The target is a Verrucomicrobiota protein containing an outer membrane protein assembly factor BamE domain.

Target sequence: MMKAGRLQCVWLALGALLFSCTGERLTPANVDQVTEGMSKKQVESILGPPTSVETKDFMLLKRTTYVYRQSNGTVTVLFKDDKVAAKSSTLPPK

Starting nanobody binder, numbered sequentially: QVKLEESGGGLVQAGGSLRLSCAASGSISRLFVMGWFRQAPGKEREFVADIFIGSGKTYYADSVKGRFTIYRDNYKNTVYLQMNSLKPEDTAVYYCNALLTDSPDDYWGQGTQVTVSS

The two are predicted to dock like this:
Amino acid sequence: MMKAGRLQCVWLALGALLFSCTGERLTPANVDQVTEGMSKKQVESILGPPTSVETKDFMLLKRTTYVYRQSNGTVTVLFKDDKVAAKSSTLPPK
Amino acid sequence: QVKLEESGGGLVQAGGSLRLSCAASGSISRLFVMGWFRQAPGKEREFVADIFIGSGKTYYADSVKGRFTIYRDNYKNTVYLQMNSLKPEDTAVYYCNALLTDSPDDYWGQGTQVTVSS
Repeated sequence: MMKAGRLQCVWLALGALLFSCTGERLTPANVDQVTEGMSKKQVESILGPPTSVETKDFMLLKRTTYVYRQSNGTVTVLFKDDKVAAKSSTLPPK
Repeated sequence: QVKLEESGGGLVQAGGSLRLSCAASGSISRLFVMGWFRQAPGKEREFVADIFIGSGKTYYADSVKGRFTIYRDNYKNTVYLQMNSLKPEDTAVYYCNALLTDSPDDYWGQGTQVTVSS
């Protein structure tokens, strides 16, 4: 049975509307909260799961790129050794 | 689409200096990070230095700190690697690398050879 007190988006349709909750977290305000040094878990708790993930393990640098794609823009978060090193956004500023 | 062209490699004696250049062309407004990696024969490609295009913040591998400086020309889409106090262990093919704001995939140059003789 469904648990009371959880996110309503997950509850609204068993499995069918999970995408709506994910899309709602990718906002300019939430992108502004992502700061250098944050972990992958912290970023995912703010922005939700990324659209795509690429990890490349070079000597002397582990680099992970999270890309969040929406119809109105793209947000990219770069991790070095599993900590946020930079971000970029083409989301509209509203 | 970004094209990267490296130059400035060559043969130099230990203790000497070289300056590498990487010129970017194409969709340059989307540049996010540019940097340098190197690969010696029989070894994996390793990170050397990079620079974030927006902030100008730089990062260096420990083995090159204090000897190498990465910087960007404000008027050109060119990133430089000034390499001082070169050692034989710096011998490698040096590759320019770029990330764009909308792709997790890298762009790479063809590489430029740096050879440091003892």

All structures and outcomes here are computed predictions, untested by experiment.

## Candidate 1

The binder receives F32D, L99A and T101I. In CDR1, F32 lies against target T76, L78, A86, K87 and S88. In CDR3, L99 touches target R63 and L78, while T101 meets S88 and hydrogen-bonds to T76 through its backbone.

The candidate scores far below the starting design, which remains the baseline. No reliable pose emerges, plausibly because two hydrophobic contacts around target L78 are weakened together.

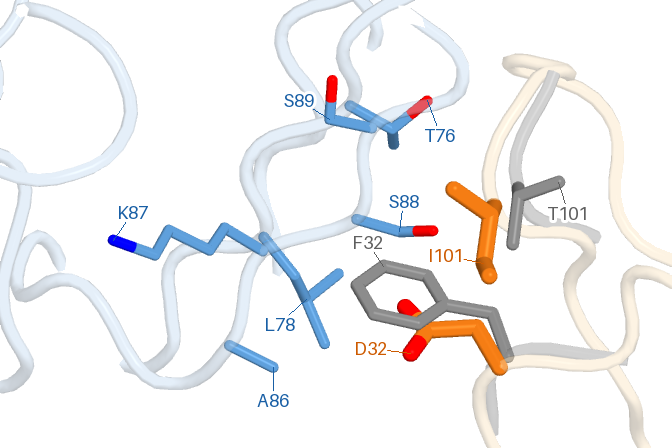
F32D and T101I on the baseline pose near target T76, L78 and S88, with old side chains gray, new ones orange and target residues blue. In every panel, a dashed line is a polar contact in that particular model; some don't hold up in repeat predictions, and the text doesn't count them.

## Candidate 2

Y59K replaces a CDR2 tyrosine that hydrogen-bonds to target E36 and rests on K80. T101S and S103T accompany it, the latter where serine grazes target T65, V67 and R69.

Predicted binding is much weaker. Binder S101 keeps the backbone bond but loses target S88, and T103 remains peripheral. The new lysine loses the E36 bond and may be repelled by target K80.

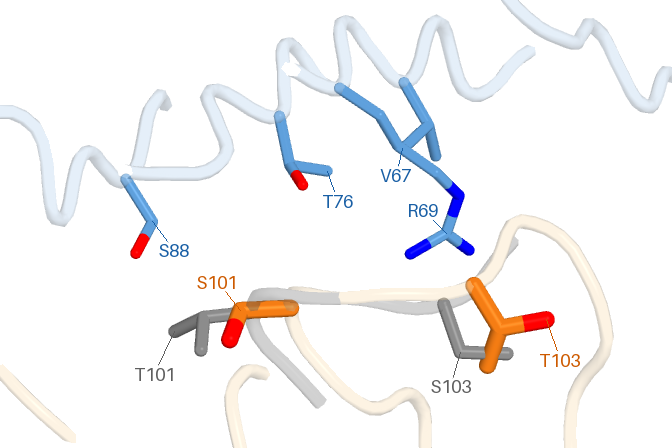
T101S and S103T beside target V67, R69, T76 and S88.

## Candidate 3

D50N and F52M alter CDR2, where D50 forms a salt bridge with target K80 and F52 covers L78, A85 and A86.

Together they are predicted to be very harmful, leaving the pose uncertain. Neutralizing the aspartate is a possible cause, though the methionine may contribute.

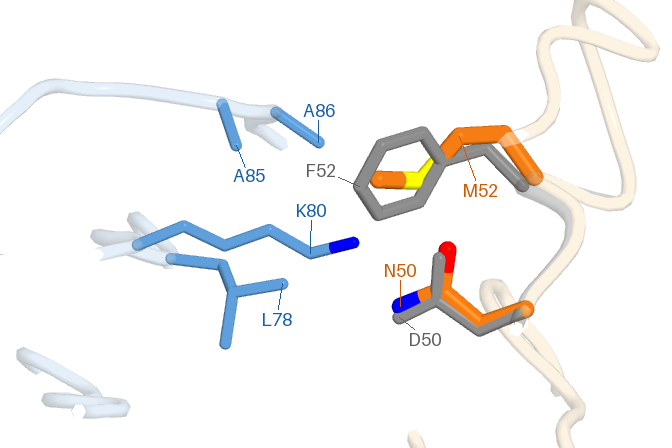
F52M and D50N on the baseline pose, near target L78, K80, A85 and A86.

## Candidate 4

D50K and K57H change the binder's partners in two salt bridges, to target K80 and E36 respectively.

This candidate falls far below the baseline and has no dependable pose. Lysine would face a like charge, and a mostly neutral histidine would pair poorly with glutamate.

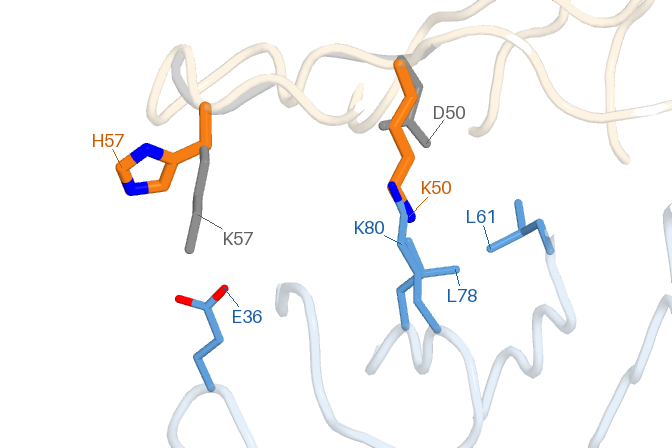
D50K and K57H on the baseline pose, near target E36 and K80.

## Candidate 5

F32H changes the ring beside target L78, N97E replaces a CDR3 hydrogen-bond partner of target R63, and S103E alters a marginal contact.

The combination is predicted to bind far more weakly, with no settled pose. Histidine may be too polar here, and the added acids may crowd an already acidic CDR3.

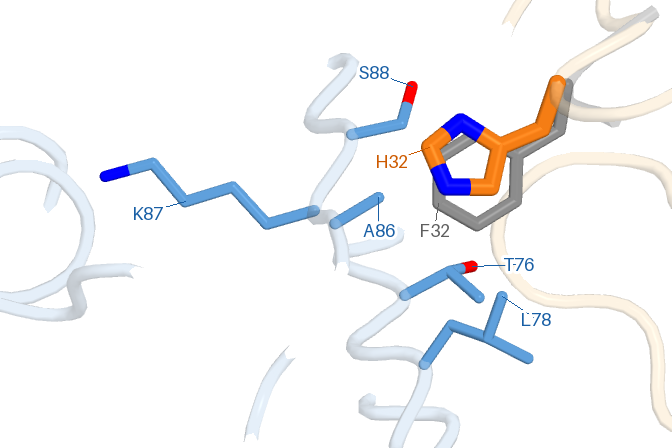
F32H on the baseline pose, near target T76, L78 and A86.

## Candidate 6

V33F enlarges a CDR1 residue that only brushes target L78. P104G removes a CDR3 proline resting on target E54, T65 and V67.

The pair scores above the baseline and is carried forward. Binder F33 reaches target R63 and L78, while G104 only skims E54 and K56. The ring may fill spare space, compensating for contacts lost by binder F37, R45 and L99, but glycine's flexibility could also help.

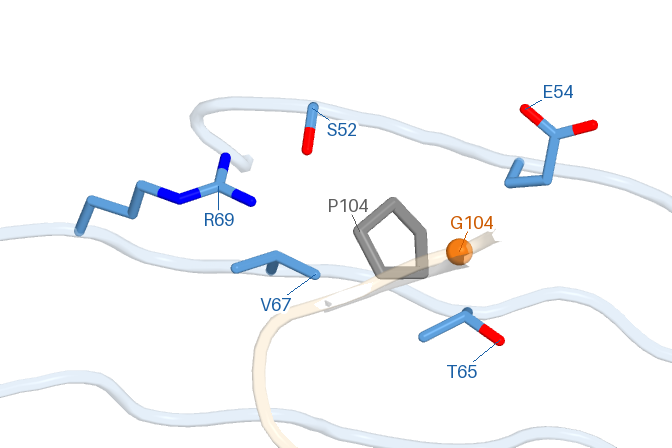
P104G beside target E54, T65 and V67.

## Candidate 7

Y59M removes a tyrosine that touches target K80 and hydrogen-bonds to E36 and the A85 backbone. D106E lengthens a CDR3 acid paired with target K56 and R63.

The result is far below the baseline. Binder M59 keeps only the K80 contact. Binder E106 retains both salt bridges but approaches target E54, so repulsion may add to the cost of the lost hydrogen bonds.

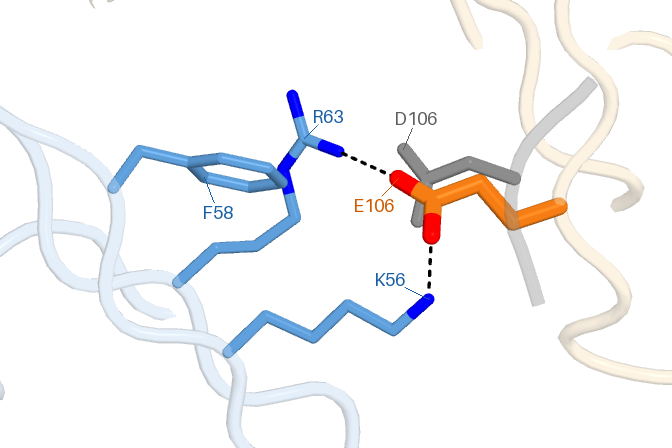
D106E beside target K56, F58 and R63.

## Candidate 8

F52V shrinks the ring now touching target L78, K80 and A86, and S103V replaces a serine that grazes target T65.

Weaker binding is predicted. Binder V52 reaches only A86, V103 makes no lasting contact, and binder Y59 loses its bond to target E36. Either substitution could be responsible.

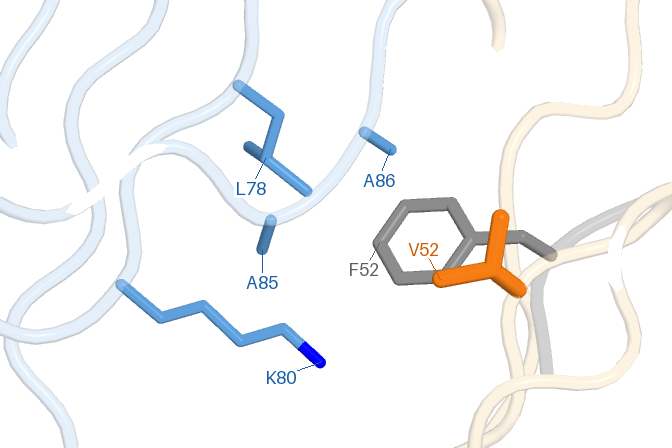
F52V beside target L78, K80, A85 and A86.

## Candidate 9

F52I alone replaces that same ring against target L78, K80 and A86.

It is predicted to be helpful and joins the baseline. Isoleucine touches only target A86, as valine did, so the contacts do not explain the gain, but an aromatic ring appears unnecessary here.

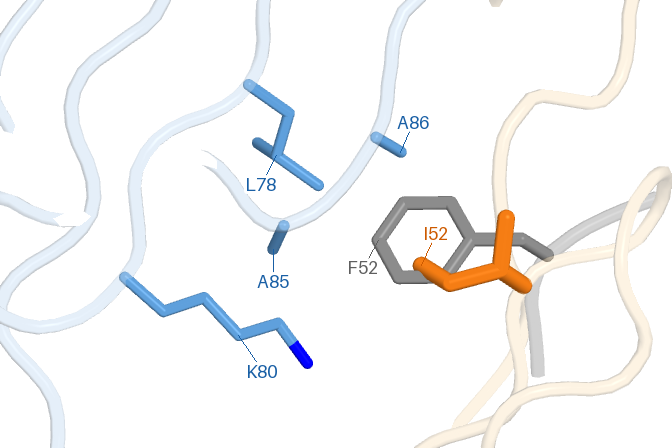
F52I beside target L78, K80, A85 and A86.

## Candidate 10

F32Y adds a hydroxyl to the ring beside target L78 and A86. T101Y enlarges the threonine that meets target T76 and S88.

The candidate scores far below the baseline and cannot be placed with confidence. One or both tyrosines may be too bulky against these target strands.

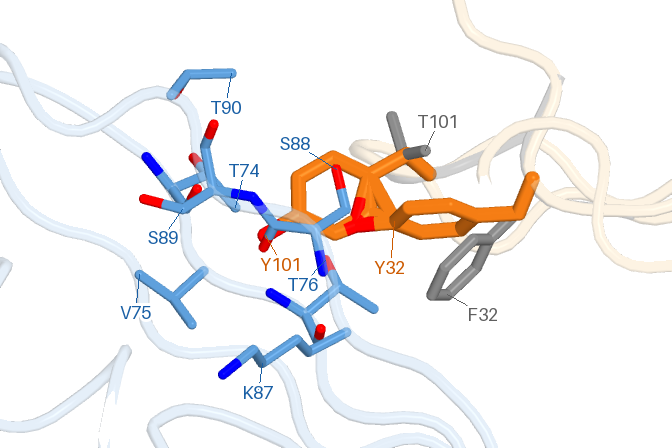
F32Y and T101Y on the baseline pose, near target T76, S88 and T90.

## Candidate 11

I52F and G104P restore two starting residues. Binder I52 touches target A86, and the G104 backbone hydrogen-bonds to target K56.

The reversal is predicted to be harmful. Both contacts persist, P104 adds target E54, and binder L99 regains target R63. These contacts do not account for the decline, although it agrees with the earlier preference for isoleucine.

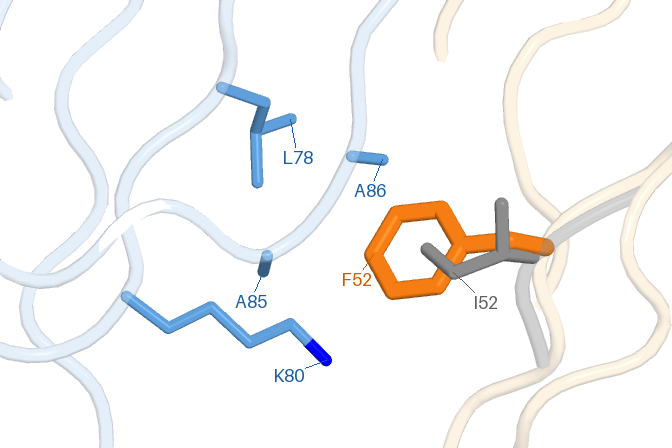
I52F beside target L78, K80, A85 and A86.

## Candidate 12

K57P, N97L and D106R replace, respectively, the partner of target E36, a faint contact with target R63, and the acid bridging target K56 and R63.

Predicted binding weakens greatly, and no credible pose remains. Arginine would face two positive charges, while proline removes a salt bridge and may distort CDR2.

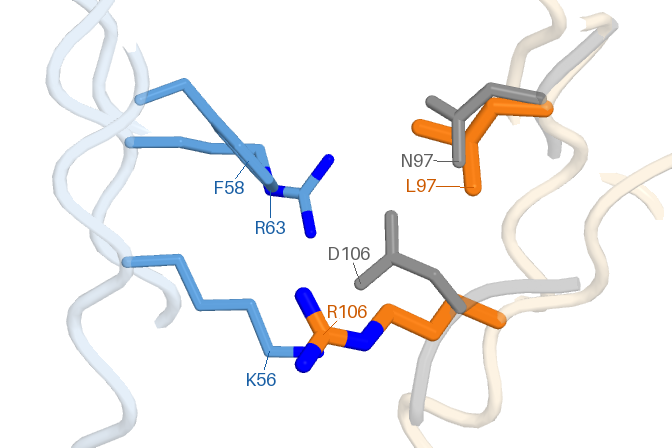
D106R and N97L on the baseline pose, near target K56, F58 and R63.

## Candidate 13

D50S removes the acid paired with target K80. G104A adds a methyl group where the binder backbone bonds to target K56.

The pair scores far below the baseline, without a trustworthy pose. Like asparagine and lysine before it, serine cannot supply the negative charge that K80 seems to favor, though alanine may also restrict the loop.

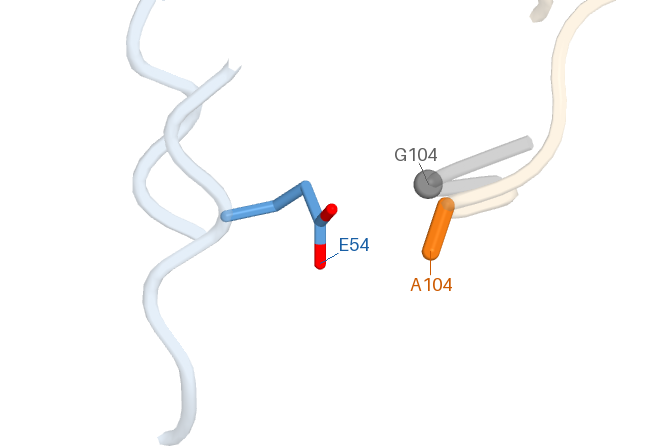
G104A on the baseline pose, near target E54.

## Candidate 14

F32L and F33L shrink the CDR1 rings, which share target L78 and extend toward S88 and R63 respectively. D106N neutralizes the partner of target K56 and R63.

This candidate is predicted to bind more weakly. Binder L32 keeps only L78, L33 keeps only R63, and N106 hydrogen-bonds to R63. Binder D50 gains a salt bridge to target R63, while binder Y59 shifts to target L61 and D81. Thinner CDR1 packing may let the interface slip.

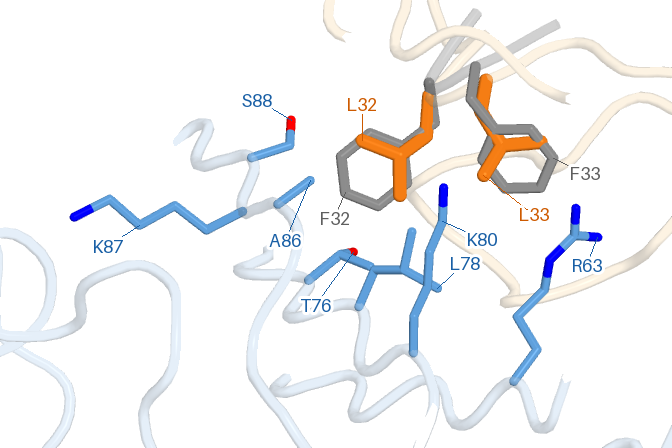
F32L and F33L beside target R63, L78 and A86.

## Candidate 15

F32L again trims the ring against target T76, L78 and S88, now with D106F replacing the partner of target K56 and R63.

The score falls far below the baseline, and the binder docks differently. Its L32 meets target E54 and T65, while F106 lies on target T74, S88, S89 and T90. Changing both contacts may leave too little to hold the original orientation.

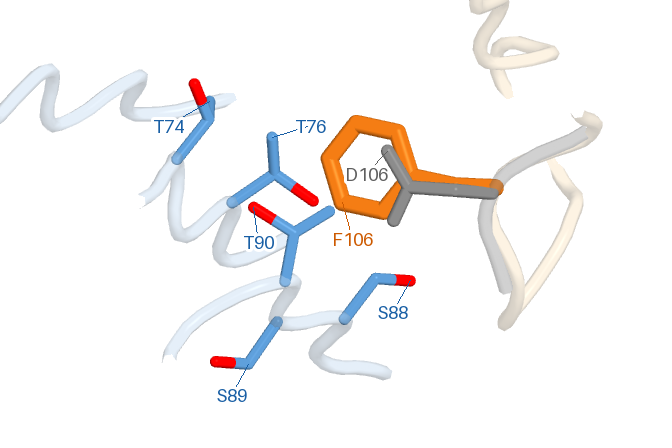
D106F near target T74, S88 and T90, with the old binder laid onto the new pose.

## Candidate 16

F33Y adds a hydroxyl to the ring on target R63 and L78. Y59M replaces the tyrosine contacting target E36, K80 and A85, and D106G removes the acid bridging target K56 and R63.

Tighter binding is predicted, and all three enter the baseline. Binder Y33 keeps its packing and hydrogen-bonds to R63, M59 touches only K80, and G106 has no stable contact. Binder D105 pairs with target K56 and R63 in this design, which may make the neighboring acid dispensable. Binder R30, F37 and R45 gain contacts, while F32 loses target K87. No substitution is isolated, but Y59M evidently can be tolerated.

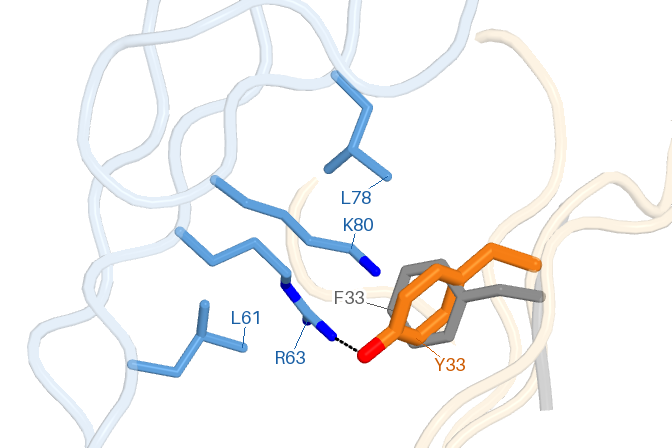
F33Y beside target L61, R63, L78 and K80.

## Candidate 17

R30W replaces a CDR1 arginine resting against target loop residue T90.

This single substitution is predicted to be very harmful, and the pose becomes uncertain. A rigid, bulky indole may not fit where a flexible, charged chain does.

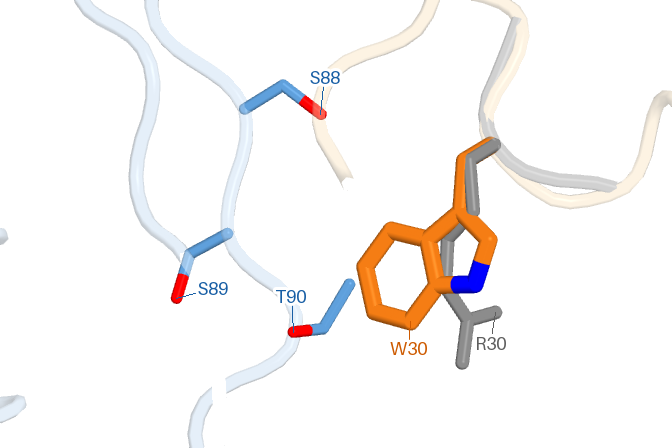
R30W on the baseline pose, near target S88, S89 and T90.

## What the predictions favor

Candidate 16 is the best design, scoring far above the start with a confidently predicted interface. It carries V33Y, F52I, Y59M, P104G and D106G.

Final sequence: QVKLEESGGGLVQAGGSLRLSCAASGSISRLFYMGWFRQAPGKEREFVADIIIGSGKTMYADSVKGRFTIYRDNYKNTVYLQMNSLKPEDTAVYYCNALLTDSGDGYWGQGTQVTVSS

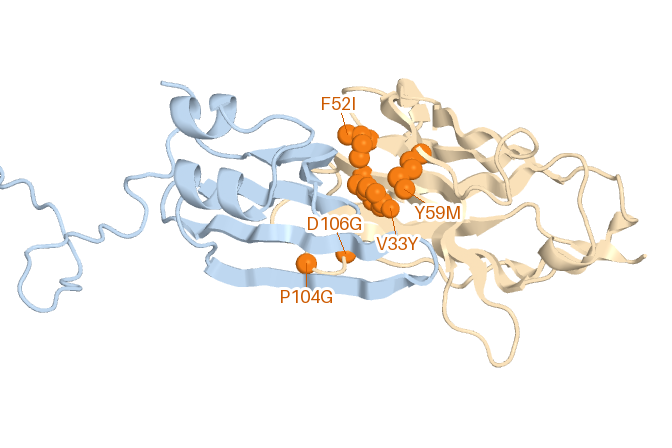
The final complex, with the target pale blue, the binder pale orange and side chains differing from the start as orange spheres.

The predictions favor aromatic cover for target L78: phenylalanine at binder position 32, and at 33 a tyrosine that also bonds to target R63. Beside target A86, binder position 52 does better with isoleucine than phenylalanine. Binder framework residues 37, 44 to 47 and 108 enclose target F58 to L61, although they are never varied.

Complementary charges surround this packing: binder D50 with target K80, binder K57 with target E36, binder D102 with target R69, and binder D105 with target K56 and R63. Glycine is accommodated at binder positions 104 and 106.

The clearest thing to avoid is tryptophan at binder position 30. Replacing binder F32 or D50, or placing positive charges opposite target K56, R63 or K80, also accompanies weaker predicted binding, though always alongside other substitutions.